The starting design was a 76-residue helical minibinder, modelled against a DUF6268 family outer membrane beta-barrel protein from Flavobacterium. All structures and outcomes here were computed, and none was confirmed by experiment.

Starting binder: DSELYRFLRILRSLLKFRGVGGDSIRRLIEIFRAANDDEDEEEEEILEELVDAASSDSDEEEIYDLIQEAIAKLKQ

Target: MIVRFLICSLFSLSFLSGKAQENFAAYANIKTESANKINFNETDVAVSYKRNLGTKYTIKNTLEYSNLKVNYELNPLDFYQGQEKFNQIQNRFEFSHALSEKTKWQFSIIPTANFQQNLDLSDVDILGNITINQQLNSKLNLVIGAGRTSIFGTPKFTPIAAFDYKFSEKANLRIGFPD

Predicted complex (target, then binder):
Amino acid sequence: MIVRFLICSLFSLSFLSGKAQENFAAYANIKTESANKINFNETDVAVSYKRNLGTKYTIKNTLEYSNLKVNYELNPLDFYQGQEKFNQIQNRFEFSHALSEKTKWQFSIIPTANFQQNLDLSDVDILGNITINQQLNSKLNLVIGAGRTSIFGTPKFTPIAAFDYKFSEKANLRIGFPD
Amino acid sequence: DSELYRFLRILRSLLKFRGVGGDSIRRLIEIFRAANDDEDEEEEEILEELVDAASSDSDEEEIYDLIQEAIAKLKQ
């Protein structure tokens, strides 16, 4: 059932994109880290689609799969080498709307599933955010909003604020929370 | 990059996934300590703080904050 929900979300977004054949992107990334006898391997694969609807609206959908493997050679709590695997599927839908030349709001909804072996309903969380981006002048941009994010394992409501200032053509400052 | 710095980055990556709990964090720290014959007092203090937080009913957000703080200290 949960897989059907994620697939249905993809099909719905495909209907919205039936007229566009551009702005598809895909990426893959592999991260490897080792610390003593612990080996970490993360694989990320994503496909995204973006479409401008006229001059005021933008939609974007990103489907991402992530796999994380942790291997360890010595474990005093186990009798042999251990391995832990984590899987994440995330379907990110983004919508932005230009209210004016200087004001844009953005909405995102992000069904996210974390699982180790089998995906079931209890593994799915709905994350998301809503923000307003305000261009205060040619050099200053402010973003404020709120989101439901997962810091680790637990979704939390988080305020969002970011401040961008352009000192010159080649120098700028960005300060933001949570990033 | 120290071994602890890389280990903390591994922990940070794990905490972004649902289903990682204090037990998993404590288990990995024990594996790291058993494999690491490090006598640096600062590094042991960091690990003890993390183990204490992971062993109690501490908020998972507190564990994440401790990891980020430690990474920042070791980065410089």
């Amino acid at each position: 059932m949960i897989v059907r929900f994620l697939i249905c979300s993809l099909f719905s977004l495909s209907f919205l994109s039936g007229k566009a054949q551009e702005n598809f992107a895909a990426y893959a990334n592999i991260k490897t880290e080792s610390a003593n006898k612990i080996n970490f391997n993360e694989t990320d694969v994503a496909v995204s689609y973006k479409r401008n609807l006229g001059t005021k609206y933008t939609i974007k959908n990103t489907l991402e799969y992530s796999n994380l493997k942790v291997n360890y050679e010595l474990n005093p709590l186990d009798f042999y080498q251990g391995q832990e695997k984590f899987n994440q599927i995330q379907n990110r839908f983004e919508f932005s709307h230009a209210l004016s030349e200087k004001t844009k709001w953005q909405f995102s909804i992000i069904p996210t599933a974390n699982f180790q072996q089998n995906l079931d309903l209890s593994d799915v969380d709905i994350l998301g955010n809503i923000t307003i981006n305000q261009q205060l002048n040619s050099k200053l941009n402010l973003v404020i909003g709120a989101g439901r994010t997962s810091i680790f394992g637990t979704p939390k409501f988080t305020p969002i604020a970011a401040f961008d200032y352009k000192f010159s053509e080649k120098a700028n400052l960005r300060i933001g929370f949570p990033d | 990059d120290s071994e602890l710095y890389r280990f903390l980055r591994i922990l940070r990556s794990l905490l972004k996934f649902r289903g990682v709990g204090g037990d998993s964090i404590r288990r990995l720290i024990e594996i790291f300590r058993a494999a690491n014959d490090d006598e640096d007092e600062e590094e042991e203090e960091i690990l003890e703080e993390l183990v204490d937080a992971a062993s109690s009913d501490s908020d998972e957000e507190e564990i994440y904050d401790l990891i980020q703080e430690a990474i920042a200290k070791l980065k410089q």

Helix 1 of the binder lay across the target's strands, with Ile10, Leu14 and Phe17 covering a hydrophobic patch that included target Phe40, Leu68 and Phe86. Helix 2 rested against target Ile38 and Tyr72, while the binder's Leu15 and helix 4 met the target loop bearing Phe152. Each mutant was made from the parent sequence, the best design at that point, and compared with it.

The mutant F7Y/F17L/L28A was a poorer predicted binder and could not be placed reliably on the target. In the parent, Phe7 had touched target Ala35 and Ile38, Phe17 had spanned target Ser66, Leu68 and Phe86 through Gln88, and Leu28 had met target Tyr72. Shrinking the latter two side chains may have removed needed hydrophobic surface.

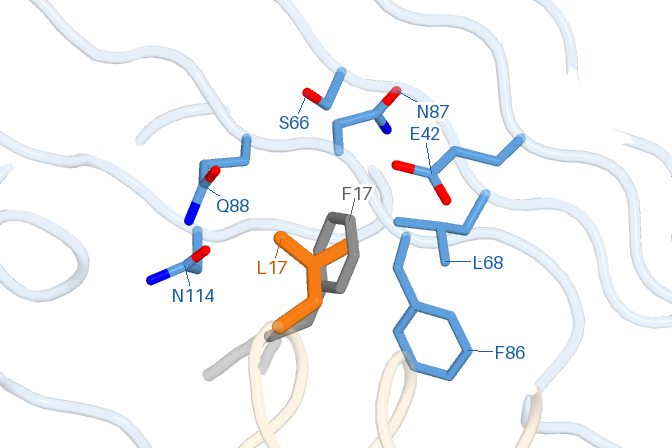
F17L near target Leu68, Phe86 and Gln88, with the old side chain gray, the new one orange and target residues blue. Throughout, dashed lines are the polar contacts of just the one model drawn; the description keeps to bonds found in a majority of the models.

R27F/A35L, in helix 2, was also a poorer predicted binder, with an uncertain pose. Phenylalanine could not replace the salt bridge from Arg27 to target Glu84, and leucine may have crowded the place where Ala35 met target Asn36 and Lys37.

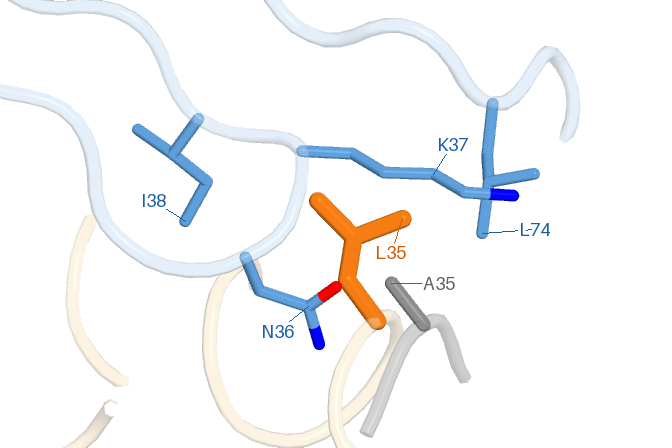
A35L beside target Asn36 and Lys37.

Combining F7N with A35L gave a poorer predicted binder, again without a dependable pose. Asparagine put a polar group where Phe7 had covered target Ala35 and Ile38, but its effect could not be separated from that of the bulkier Leu35.

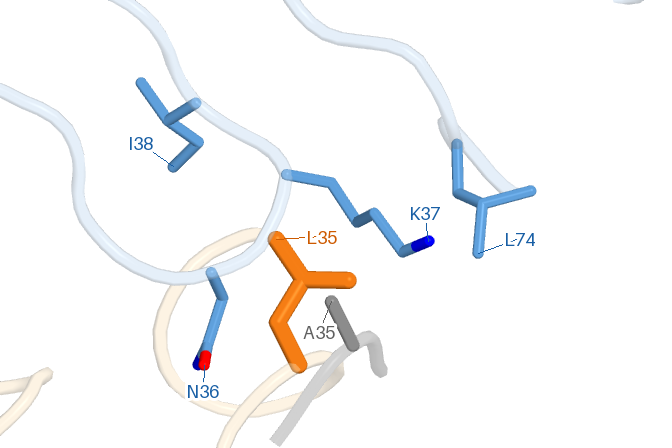
A35L near target Asn36 and Lys37, with the mutant laid onto the parent's pose.

F7L/D59E was a comparable predicted binder, and the parent was retained. Leu7 only grazed target Ala35 and Ile38, while Glu59 preserved the loop's salt bridge to target Lys156. Close aromatic packing at position 7 thus seemed dispensable.

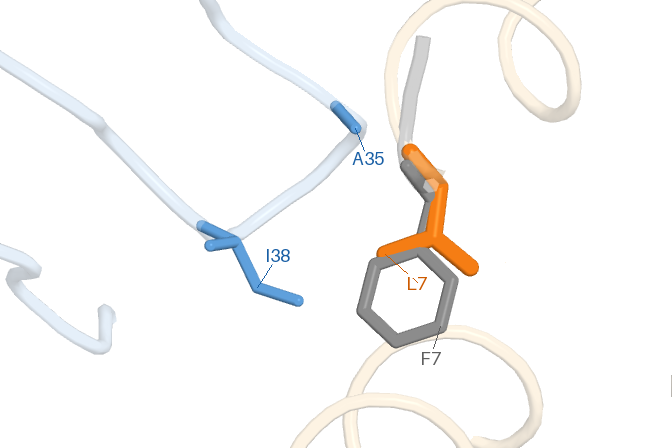
F7L beside target Ala35 and Ile38.

With D59V/E60D, predicted binding was essentially unchanged. Val59 gave up the salt bridge to target Lys156, and the shorter Asp60 lost a hydrogen bond to target Thr154 and most contact with target Phe152. Neither polar link appeared essential.

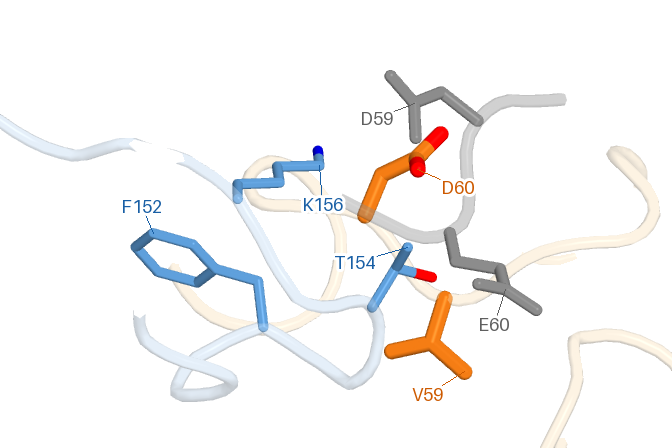
D59V and E60D near target Phe152, Thr154 and Lys156.

R9Y/L15Y/E61D likewise made an equivalent predicted binder. Tyr9 forfeited the salt bridge to target Glu33. Tyr15 added contact with target Ile151 and a main-chain hydrogen bond to target Phe152, and Asp61 paired with target Lys156, so gains and losses may have cancelled.

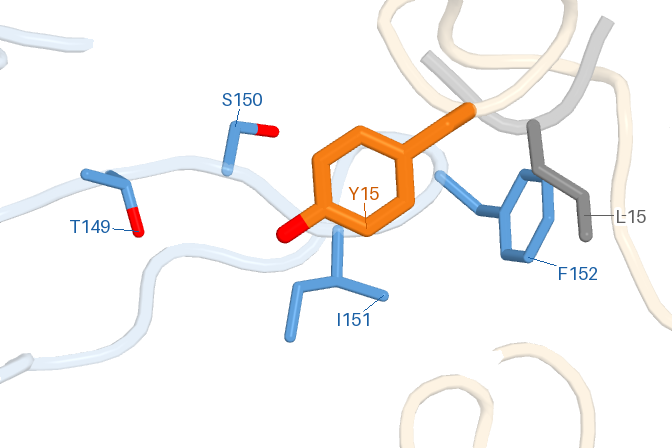
L15Y beside target Ile151 and Phe152.

I31V/Y64V was neither a better nor a poorer predicted binder. In helix 2, Val31 kept target Ile38 but exchanged target Tyr72 and Asn75 for Phe79. In helix 4, Val64 no longer reached target Phe152, though the binder's Ile63 now did, perhaps compensating.

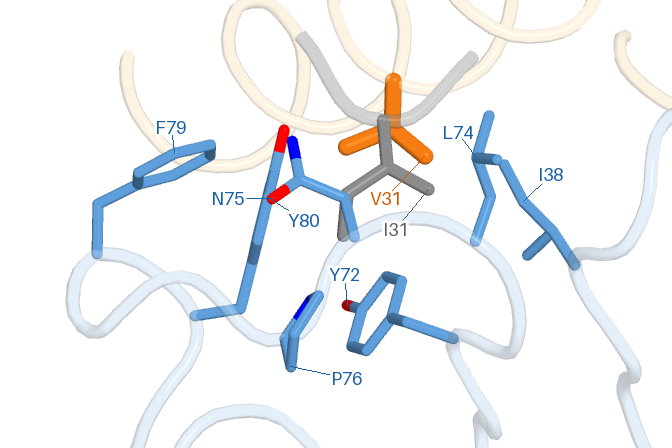
I31V among target Ile38, Tyr72, Asn75 and Phe79.

E3L/R6H/F17L yielded a poorer predicted binder whose placement was uncertain. It replaced Glu3 and Arg6, which had hydrogen-bonded to the backbone of target Asn36 and Ser34, respectively. Both mutants containing F17L had lost a reliable pose, suggesting a role for the ring without isolating it.

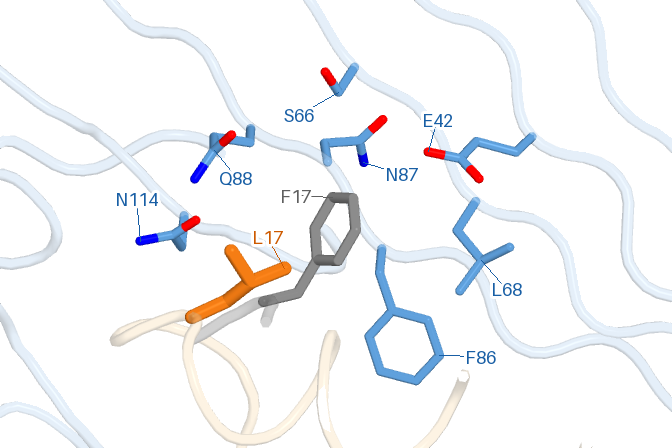
F17L near target Ser66, Leu68, Phe86 and Gln88.

E3M/E61W was a similar predicted binder to the parent, which remained the starting design. Met3 traded the hydrogen bond to target Asn36 for contact with target Ala35. Trp61 spread over target Thr149 through Ile151 and Lys156 and bonded to the backbone of target Thr154, but salt bridges to target Glu84 and Lys156 disappeared, possibly offsetting this.

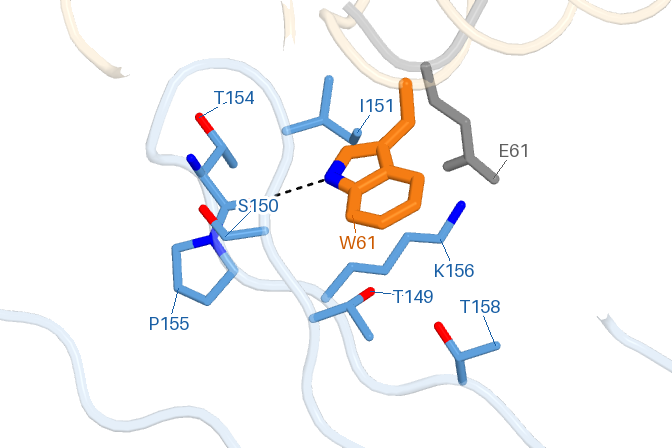
E61W near target Ile151, Thr154 and Lys156.

I10M/S13R/S24H was a better predicted binder and became the parent sequence. The longer, flexible Met10 kept isoleucine's contacts with target Glu33, Ser34 and Phe40 and added target Ala35 and Ile38. Where Ser13 had simply touched target Phe40, Arg13 formed salt bridges with target Glu33 and Glu42, despite the like charge of nearby target Lys31. His24 made only marginal contact, so the helix 1 substitutions were the likelier contributors.

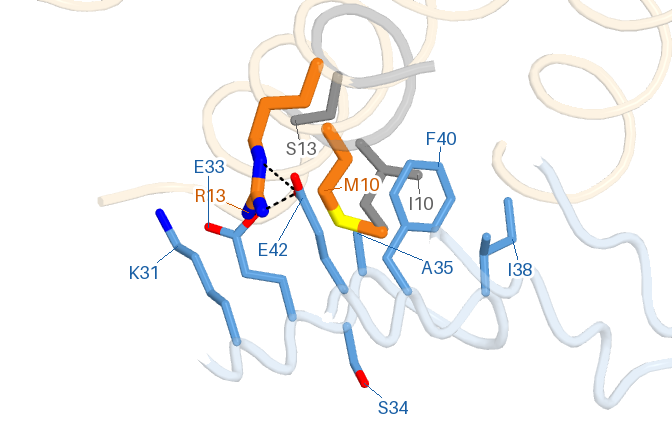
I10M and S13R near target Glu33, Ile38, Phe40 and Glu42.

On this background, L15V/R27K/F32L was a poorer predicted binder. Val15 still held target Phe152, and position 27 had little contact before or after. Leu32, in helix 2, lost the contact with target Ala35 and the backbone hydrogen bond to target Asn36 that Phe32 had made, a plausible source of the decline.

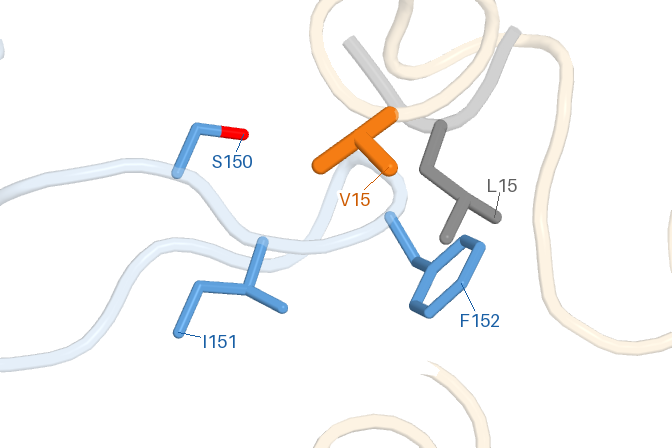
L15V beside target Ile151 and Phe152.

L15Y/R18G produced a better predicted binder and was carried forward. Tyr15 added contact with target Ile151. Gly18, in the loop after helix 1, kept a backbone hydrogen bond to target Asn114 but gave up arginine's packing and its salt bridge to target Asp125. The binder's Lys16 meanwhile engaged target Asp44 and Ser66. Glycine may have let the helix end settle more favorably, although neither substitution was tested alone.

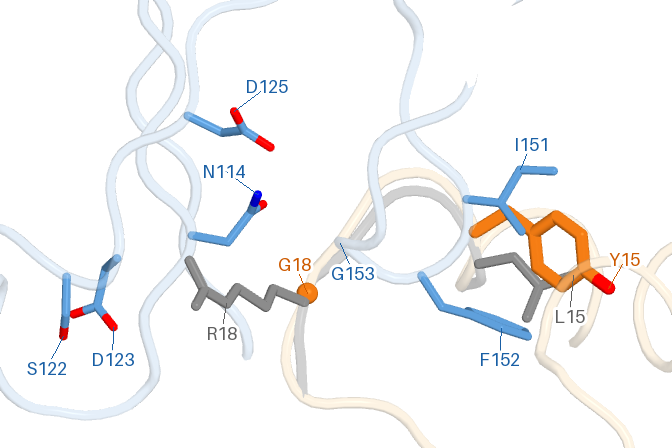
L15Y and R18G near target Asn114, Asp125, Ile151 and Phe152.

F7E/D23M was a poorer predicted binder than this new parent. Glu7 hydrogen-bonded to target Asn36 instead of covering target Ile38, and the binder's Phe32 lost its own bond to that asparagine. Position 23 made no lasting contact in either form, which pointed to the charge beside a hydrophobic residue as the likelier cost.

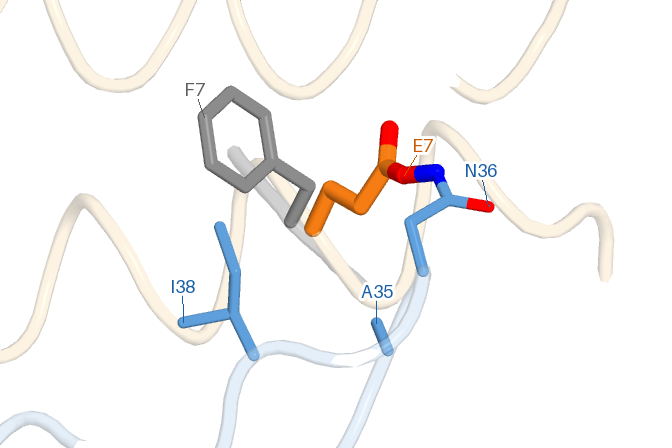
F7E near target Asn36 and Ile38.

I31V/E60N proved a better predicted binder and replaced the parent. Val31 kept target Ile38 and Tyr72 while moving from target Phe79 to Tyr80. Asn60 retained glutamate's contact with target Phe152 and added hydrogen bonds to that residue's backbone and to target Thr154. Since I31V had earlier appeared in a neutral mutant, the amide, which can donate as well as accept hydrogen bonds, was the more probable cause.

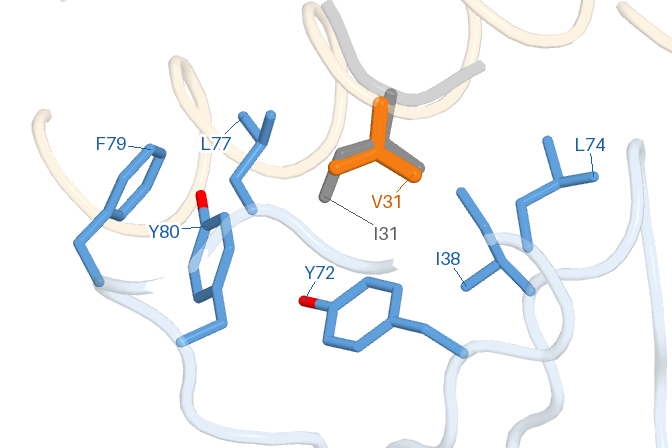
I31V among target Ile38, Tyr72, Phe79 and Tyr80.

L14V/F17S/E61W gave a poorer predicted binder. Val14 lost target Phe86 and Phe152, and Ser17 abandoned nearly all the surface that phenylalanine had covered. Trp61 made broad contact in place of a salt bridge to target Lys156, but apparently could not make up for the depleted hydrophobic center.

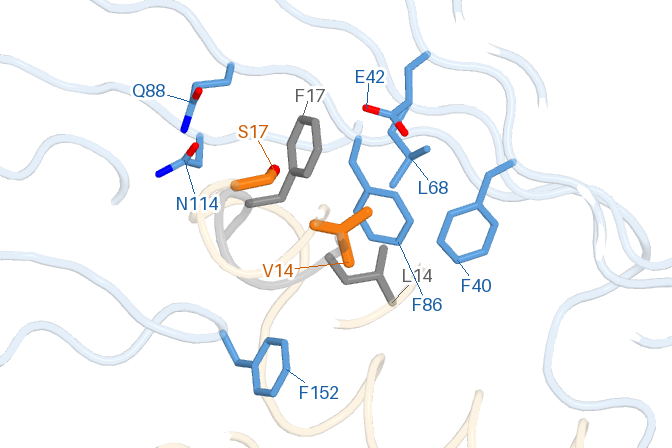
L14V and F17S near target Phe40, Leu68, Phe86 and Gln88.

A poorer predicted binder also resulted from F7K/Y15E/D59M. Lys7 left target Ile38 for Ala35 and Asn36, Glu15 still touched and hydrogen-bonded to target Phe152, and Met59 lost a faint contact with target Lys156. The binder's Leu14 also slipped off target Leu68. Placing charges against nonpolar surfaces may have been unfavorable.

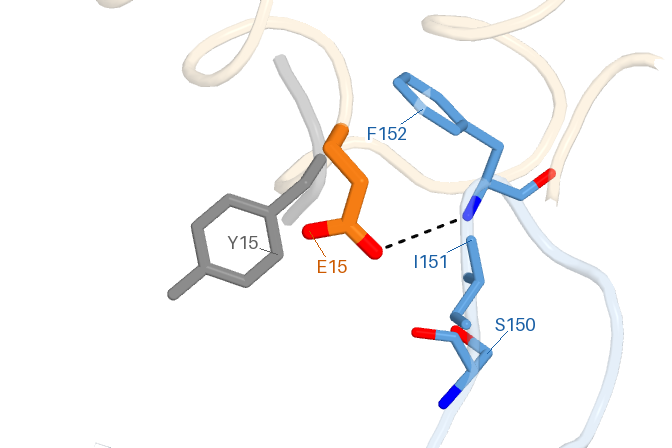
Y15E beside target Ser150, Ile151 and Phe152.

L8S/Y15N was a better predicted binder and was adopted. Position 8 had no persistent target contact as leucine or serine. Asn15 stayed against target Phe152 and hydrogen-bonded to the backbone of both that residue and target Ser150, while the binder's Lys16 gained a salt bridge to target Glu64. A compact, neutral amide probably suited the loop's exposed backbone.

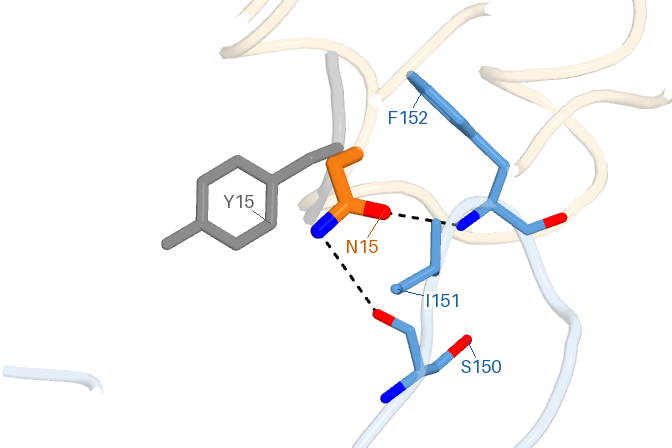
Y15N beside target Ser150, Ile151 and Phe152.

This mutant was the best design overall, a far better predicted binder than the start, with a confidently modelled interface. It carried L8S, I10M, S13R, L15N, R18G, S24H, I31V and E60N relative to the starting design.

Final binder: DSELYRFSRMLRRLNKFGGVGGDHIRRLIEVFRAANDDEDEEEEEILEELVDAASSDSDNEEIYDLIQEAIAKLKQ

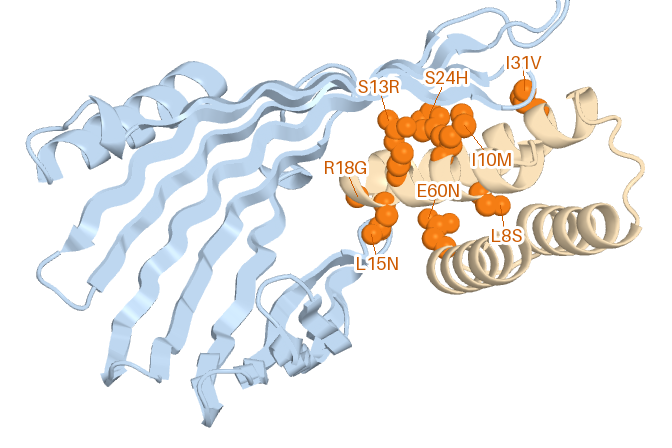
The final complex, with the target pale blue, the binder pale orange and side chains that differ from the start as orange spheres.

Taken together, the predictions favored large hydrophobic side chains at binder positions 10, 14 and 17 (Met, Leu and Phe) over target Ile38, Phe40, Leu68 and Phe86, flanked by Leu28, Val31 and Phe32 from helix 2. They favored basic residues at positions 13 and 16, facing target Glu33, Glu42, Asp44 and Glu64. Beside the target's Phe152 loop they favored asparagine at positions 15 and 60, and glycine suited the turn at position 18. Positions 59 and 61 appeared tolerant. The changes to avoid, judged only from combined substitutions, were smaller side chains at positions 14, 17, 28 and 32, polar or charged ones at position 7, glutamate at position 15 and added bulk at position 35.